Biochemist: The target is a DUF469 family protein from Gammaproteobacteria, possibly a single domain of it.

Target sequence: MANPKMKRRLRKKLYLDDFAVLGFDFSCEIDSNSELDVDGFFDGLIQLIESRNLLIGGVGTETEFSGFITSNERYSSATDEDREALKSWFDSVKGLDNIKVEPLCDAHYGY

Starting minibinder: EYVITKRQARKLRINYRKYFREYLKEKGLELSSFKRPYIIKVKVKDGDPVNFYIILPAKNLEQAEEILEFLIKKAQ

Co-folded model of the target and the binder:
């Protein structure tokens, strides 16, 4: 039996199908031989994220960090332009290695 | 202020999104319920003293700390 299509109201409540919103994952390593100010790095990262009206969650240490980024607005997606801005910012930071900014994926279910 | 084990730090690195999603579900919250990211520095007590950084979307610092405590508990 084919699965019936879920009602629009429920799809919207659950951020499914035509109401899906996108975000993206990222990761990087911090070269232990660098003079990178780790506290300054995180402050700068958060400043960039907030300036683009995004949200970020993540975890890491002084040697590696990873996280995810979504729009700070309901029913809005992060964009490829946001991904490019993060990549460019990471590229400008001395002491980062193995920078990965992943393609857009579902912000609620893409884990 | 907050201190975790090396095992908890590893579990958080692997399961951050999963535990965060469980928090949302348990509290009946959505990503849109939050206002901004908060960064919290946590100490890792096993081995060399290193800082563990966690960034939490939350509506205020009090909620960010509540989320952190939830994540730490899940990581035990």
């Amino acid at each position: 039996m084919a699965n019936p299509k879920m009602k629009r109201r429920l799809r919207k409540k659950l951020y499914l199908d035509d109401f899906a919103v996108l975000g993206f994952d990222f990761s990087c390593e911090i070269d232990s031989n660098s003079e990178l100010d780790v506290d300054g790095f995180f402050d700068g990262l958060i400043q960039l994220i907030e300036s683009r009206n995004l949200l970020i969650g993540g975890v890491g240490t002084e040697t590696e960090f990873s996280g995810f980024i979504t729009s700070n607005e309901r029913y809005s997606s992060a964009t490829d332009e946001d991904r490019e801005a993060l990549k460019s910012w990471f590229d400008s930071v001395k002491g980062l290695d193995n920078i990965k900014v992943e393609p857009l994926c579902d912000a609620h279910y893409g884990y | 202020e907050y201190v975790i084990t090396k095992r908890q730090a590893r579990k958080l690195r692997i399961n951050y999104r999963k535990y965060f999603r469980e928090y949302l579900k348990e509290k009946g919250l959505e990503l849109s319920s939050f206002k901004r990211p908060y960064i919290i520095k946590v100490k890792v007590k096993d081995g060399d003293p290193v800082n563990f950084y966690i960034i939490l979307p939350a509506k205020n610092l009090e909620q960010a700390e509540e989320i952190l405590e939830f994540l730490i508990k899940k990581a035990q």

Structural biologist: All structures and binding effects here are computed, and none has been tested experimentally.

Biochemist: What does P37V do in the binder's first strand?

Structural biologist: Predicted binding is reduced. Proline rests against target I46, E50 and I56, and valine keeps only the isoleucines. The binder also loses R36's salt bridge to target E50 and K35's backbone hydrogen bond to target N72. Proline's rigid ring may hold those neighbors in position.

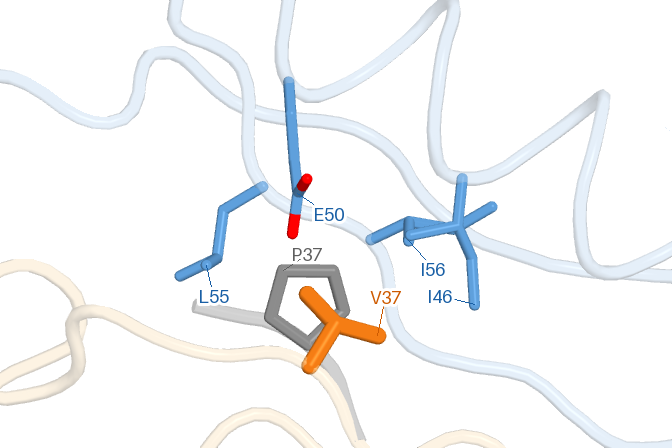
Close-up of P37V near target I46, E50, L55 and I56, with the old side chain gray, the new one orange and target residues blue. Here and below, any dashes link polar atoms that lie close in one sampled model; the text counts only contacts that most of the models share.

Biochemist: And N15L, in the binder's first helix?

Structural biologist: The predicted effect is negative. Neither side chain makes a lasting target contact, and although binder P57 loses touch with target L55, the contacts offer no clear explanation.

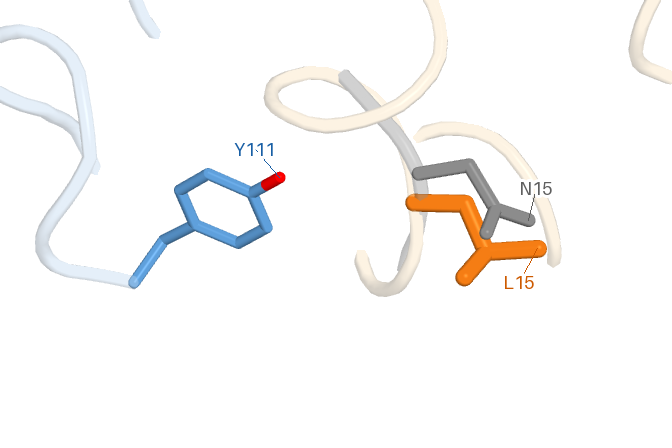
Close-up of N15L with target Y111.

Biochemist: What about I14M, next door?

Structural biologist: Predicted binding is essentially unchanged. Neither isoleucine nor methionine engages the target steadily, so the starting design remains the reference.

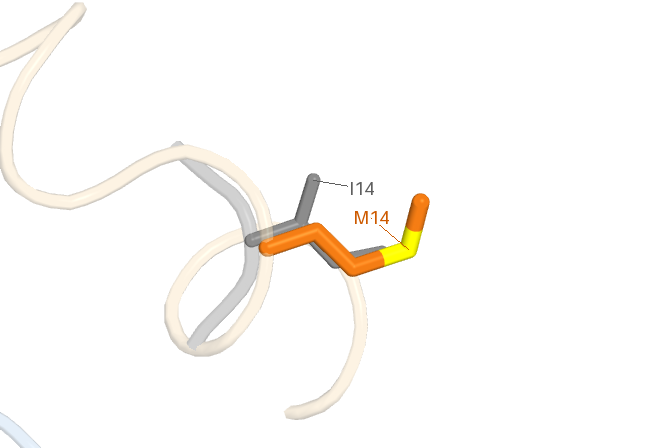
Close-up of I14M, with no target residue near enough to be drawn.

Biochemist: How does F52L fare in the binder's second strand?

Structural biologist: This variant is more likely to bind, by the model. Phenylalanine lies against target V59 and G60, whereas leucine meets only V59. Binder Y53 gains contact with G60 and binder P49 with target T61, while binder I54 leaves V59. A smaller hydrophobic side chain may let its neighbors settle against the target strand. F52L is carried forward in the new reference.

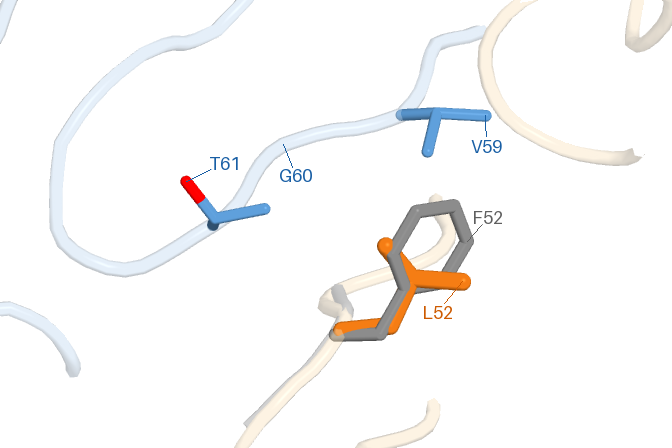
Close-up of F52L with target V59, G60 and T61.

Biochemist: What happens with R17N in the first helix?

Structural biologist: The predicted effect is neutral. Asparagine gives up arginine's salt bridge to target D25 but still touches target F68 and Y111. Binder R21 picks up F68 and a hydrogen bond to the backbone of target A107, which may compensate. The reference keeps arginine.

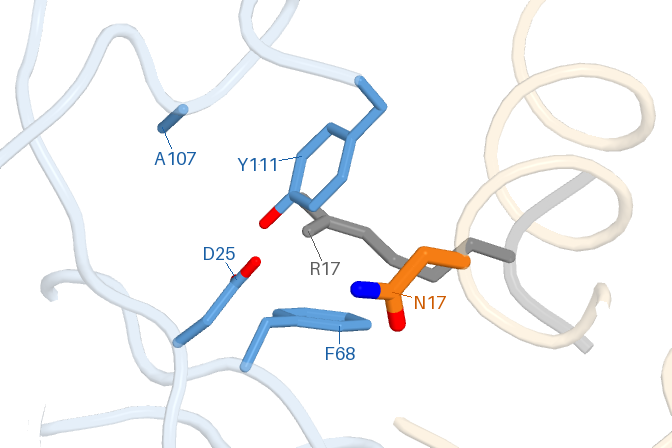
Close-up of R17N with target D25, F68, A107 and Y111.

Biochemist: And I55N, in the second strand?

Structural biologist: Predicted binding is sharply reduced. Isoleucine nestles among target F42, I56, G57 and F65, and its backbone hydrogen-bonds to that of target G58. Asparagine preserves the backbone pairing but loses F42 and I56. A polar amide is probably a poor match for this greasy patch, where it gives up water and gets little in return.

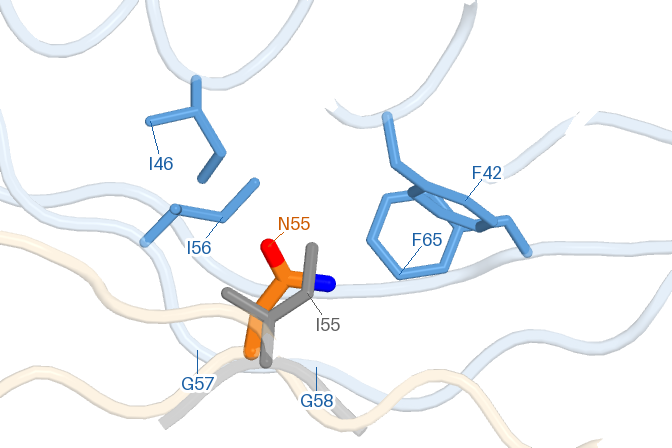
Close-up of I55N with target F42, I46, I56, G57, G58 and F65.

Biochemist: What does Y53K do on the same strand?

Structural biologist: It makes the design less likely to bind, by the model. Tyrosine spreads across target V38, F42, G60, T61 and E62. Lysine retains F42 and the backbone pairing with G60 and adds a salt bridge to target D39, but sheds the rest. The new charge pair apparently cannot replace the broad coverage of an aromatic ring.

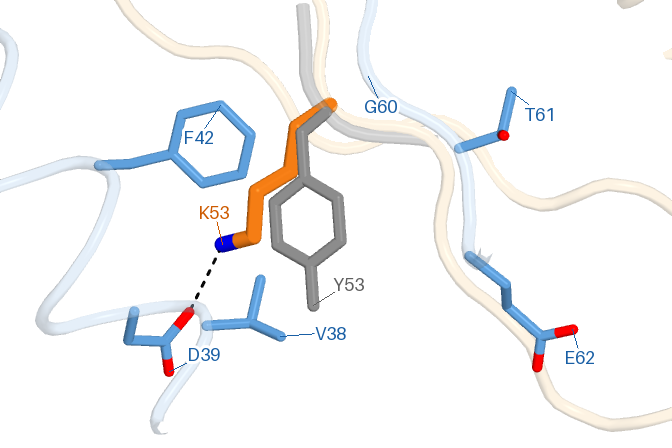
Close-up of Y53K with target V38, D39, F42, G60, T61 and E62.

Biochemist: How about Y16A in the first helix?

Structural biologist: The predicted effect is strongly negative. Tyrosine covers target G57, G58, V59 and F68 and hydrogen-bonds to the G58 backbone. Alanine only grazes V59, and binder F20 loses F68 as well. Glycines leave the target's backbone exposed, so a large, flat ring probably fits here in a way a methyl group cannot.

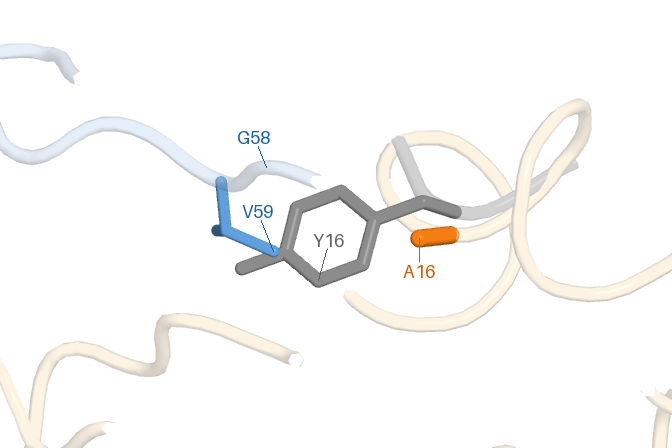
Close-up of Y16A with target G58 and V59, the old binder superimposed on the new pose.

Biochemist: What comes of I55K?

Structural biologist: By the model, this variant is much less likely to bind. Lysine keeps target F42, G57 and F65 and the backbone pairing with G58, but loses I56. Binder Y16's hydrogen bond to G58 and binder K35's to target N72 also disappear. Taken with asparagine, this suggests the site needs a nonpolar side chain, even when the strands remain paired.

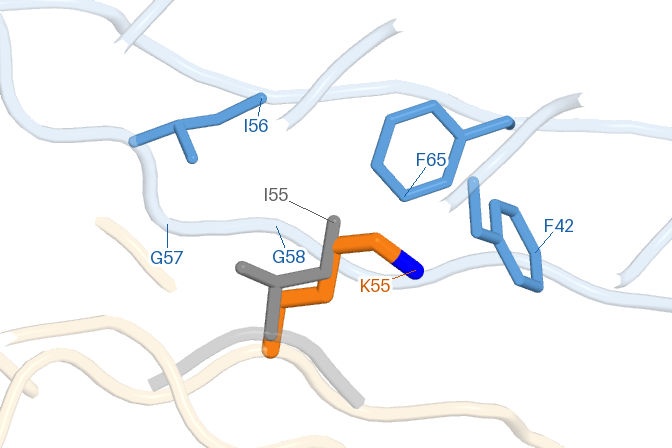
Close-up of I55K with target F42, I56, G57, G58 and F65.

Biochemist: And L56F, one step along the binder strand?

Structural biologist: Predicted binding stays about the same. Leucine and phenylalanine both just brush target I56, so the larger ring adds little. Some contacts shift elsewhere, including loss of binder Y16's hydrogen bond, without a clear net effect. Leucine stays.

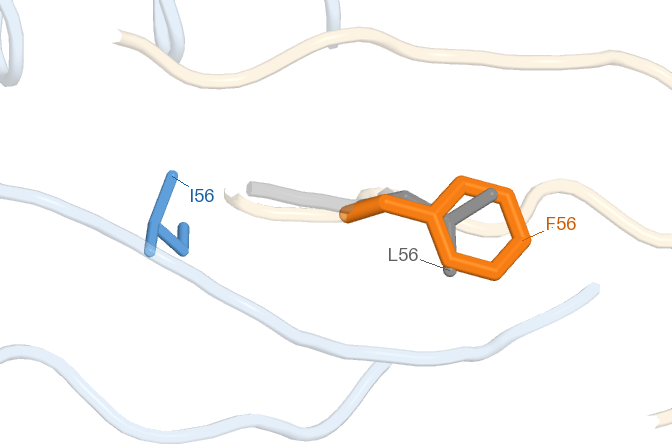
Close-up of L56F with target I56.

Biochemist: What about P57L, also in that strand?

Structural biologist: Predicted binding falls steeply. Proline sits against target I56 and G57, while leucine meets L55 and I56. The wider changes may matter more: binder Y16, K35 and R36 lose their polar links to target G58, N72 and E50, respectively. Proline's compact, constrained shape plausibly helps seat this part of the binder.

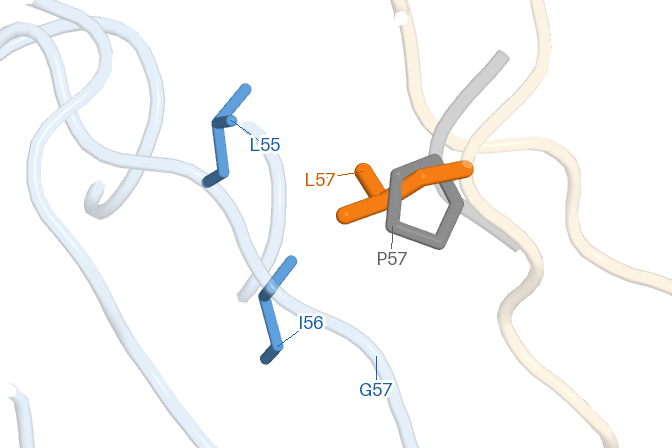
Close-up of P57L with target L55, I56 and G57.

Biochemist: How does Y16S fare?

Structural biologist: The predicted effect is negative. Serine hardly reaches target V59 and loses tyrosine's contacts with G57, G58 and F68, including the hydrogen bond. Binder F20 again leaves F68. Both small replacements point to a need for the ring's size and reach, though the contacts don't explain why serine costs less than alanine.

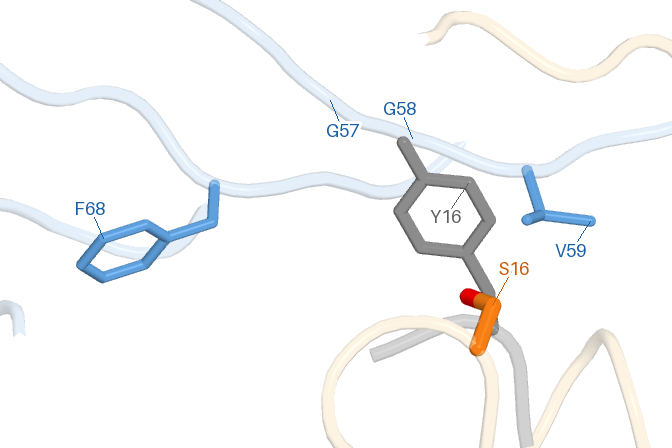
Close-up of Y16S with target G57, G58, V59 and F68.

Biochemist: What does P37Y do in the first strand?

Structural biologist: The variant is less likely to bind, by the model. Tyrosine keeps proline's contacts with target I46, E50 and I56, adds L55, and hydrogen-bonds to the backbone of target L54. Yet binder K35 and R36 lose their links to N72 and E50, just as with valine, and binder Y16 loses its hydrogen bond. Proline's local geometry seems to be worth more than the added contacts.

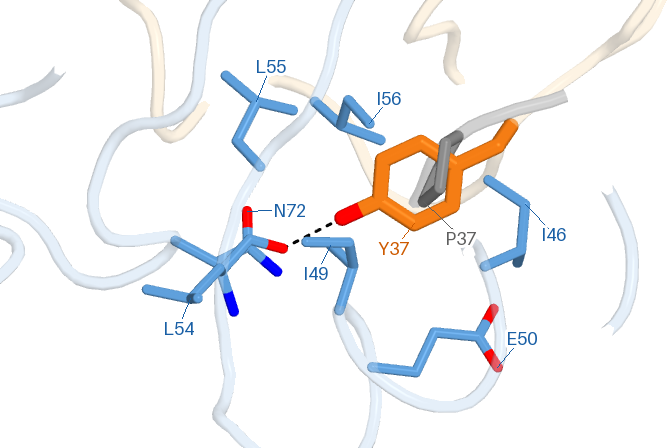
Close-up of P37Y with target I46, E50, L54, L55, I56 and N72.

Biochemist: And R36A, beside it?

Structural biologist: Predicted binding is reduced. Arginine forms a salt bridge with E50 on the target's helix, whereas alanine has no stable partner. That charge pair likely contributes, which fits its loss in the variants that replace either binder P37 or P57.

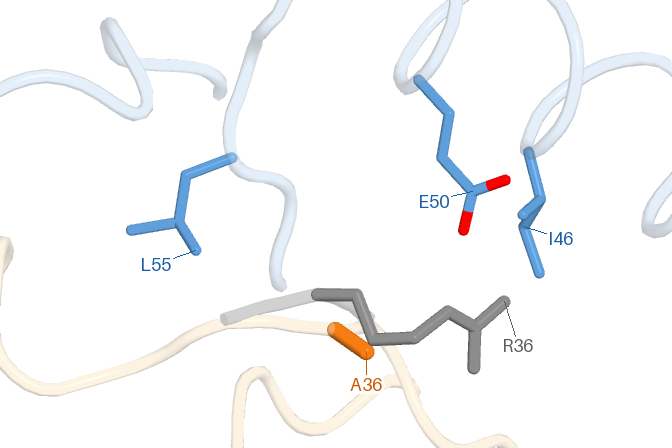
Close-up of R36A with target I46, E50 and L55.

Biochemist: What happens with R13L in the first helix?

Structural biologist: The predicted effect is positive. Arginine touches target T61 and forms a salt bridge with target E64. Leucine gives up the bridge but lies against V59, G60, T61 and E64. Covering the valine and the adjoining backbone with a nonpolar side chain probably outweighs this charge pair. R13L joins F52L in the reference.

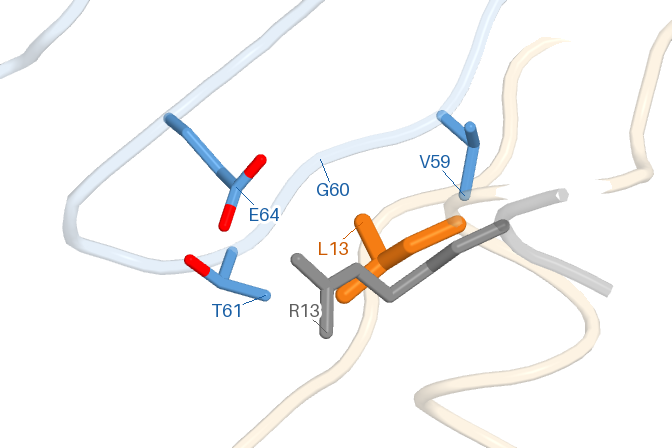
Close-up of R13L with target V59, G60, T61 and E64.

Biochemist: How about F20L, farther along that helix?

Structural biologist: There is no clear change in predicted binding. Leucine touches target F68 as phenylalanine does. Elsewhere, binder F34 gains target L55 while binder K41 loses its salt bridge to target D39, among other shifts that may cancel out. The reference stays as it is.

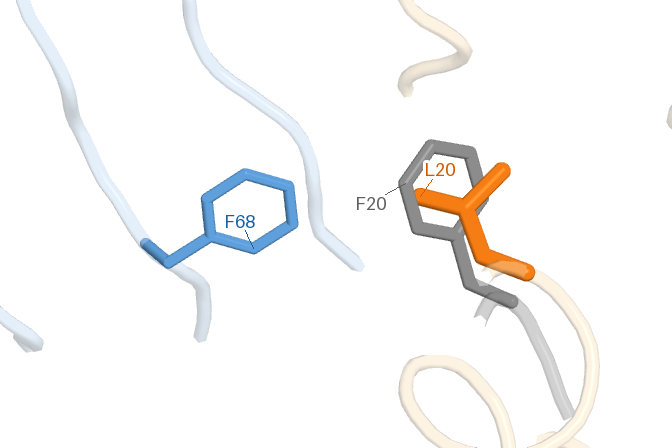
Close-up of F20L with target F68.

Biochemist: And F20I?

Structural biologist: The predicted effect is neutral again. Isoleucine only skims target F68, and the same shifts appear at binder F34 and K41. With both replacements tolerated, close aromatic contact from this position looks dispensable. Phenylalanine is retained.

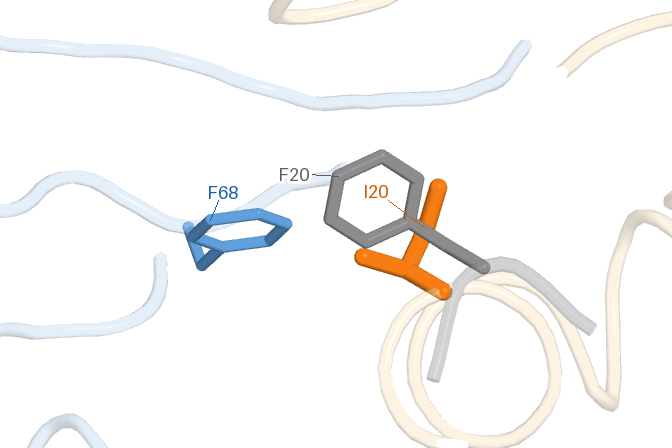
Close-up of F20I with target F68.

Biochemist: Which design comes out best overall?

Structural biologist: The one carrying F52L and R13L. Its predicted binding is much improved over the start, and its interface is modeled with confidence.

Final sequence: EYVITKRQARKLLINYRKYFREYLKEKGLELSSFKRPYIIKVKVKDGDPVNLYIILPAKNLEQAEEILEFLIKKAQ

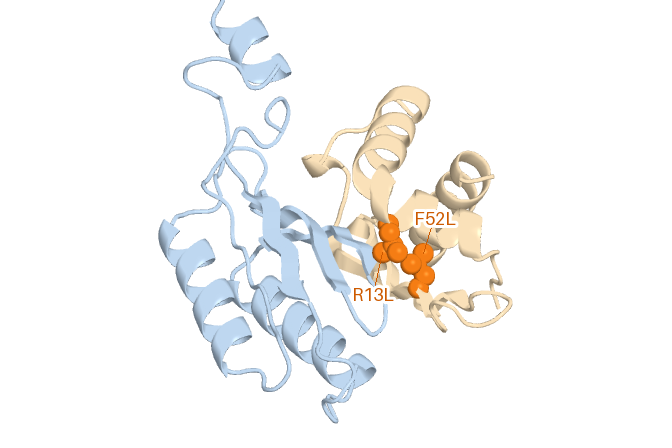
The whole final complex, with the target pale blue, the binder pale orange and the changed side chains at L13 and L52 as orange spheres.

Biochemist: So what does this target want from a binder?

Structural biologist: The predictions favor pairing a strand with the target's glycine-rich strand, at G58 and G60, and covering the surface on both sides. On one side, binder position 55 needs a hydrophobic residue such as isoleucine against target I56 and F65, with tyrosine at 53 over target V38 and F42. On the other, tyrosine at 16 covers target G57 through V59 and F68, and leucines at 13 and 52 meet V59.

They also favor prolines at binder positions 37 and 57, and arginine at 36 opposite target E50. Asparagine is preferred to leucine at 15 for unclear reasons, while 14, 17, 20 and 56 tolerate the replacements tried. The changes to avoid, by the model, are polar or charged residues at 55, small ones at 16, and lysine at 53, whose new salt bridge comes at the expense of a close-fitting ring.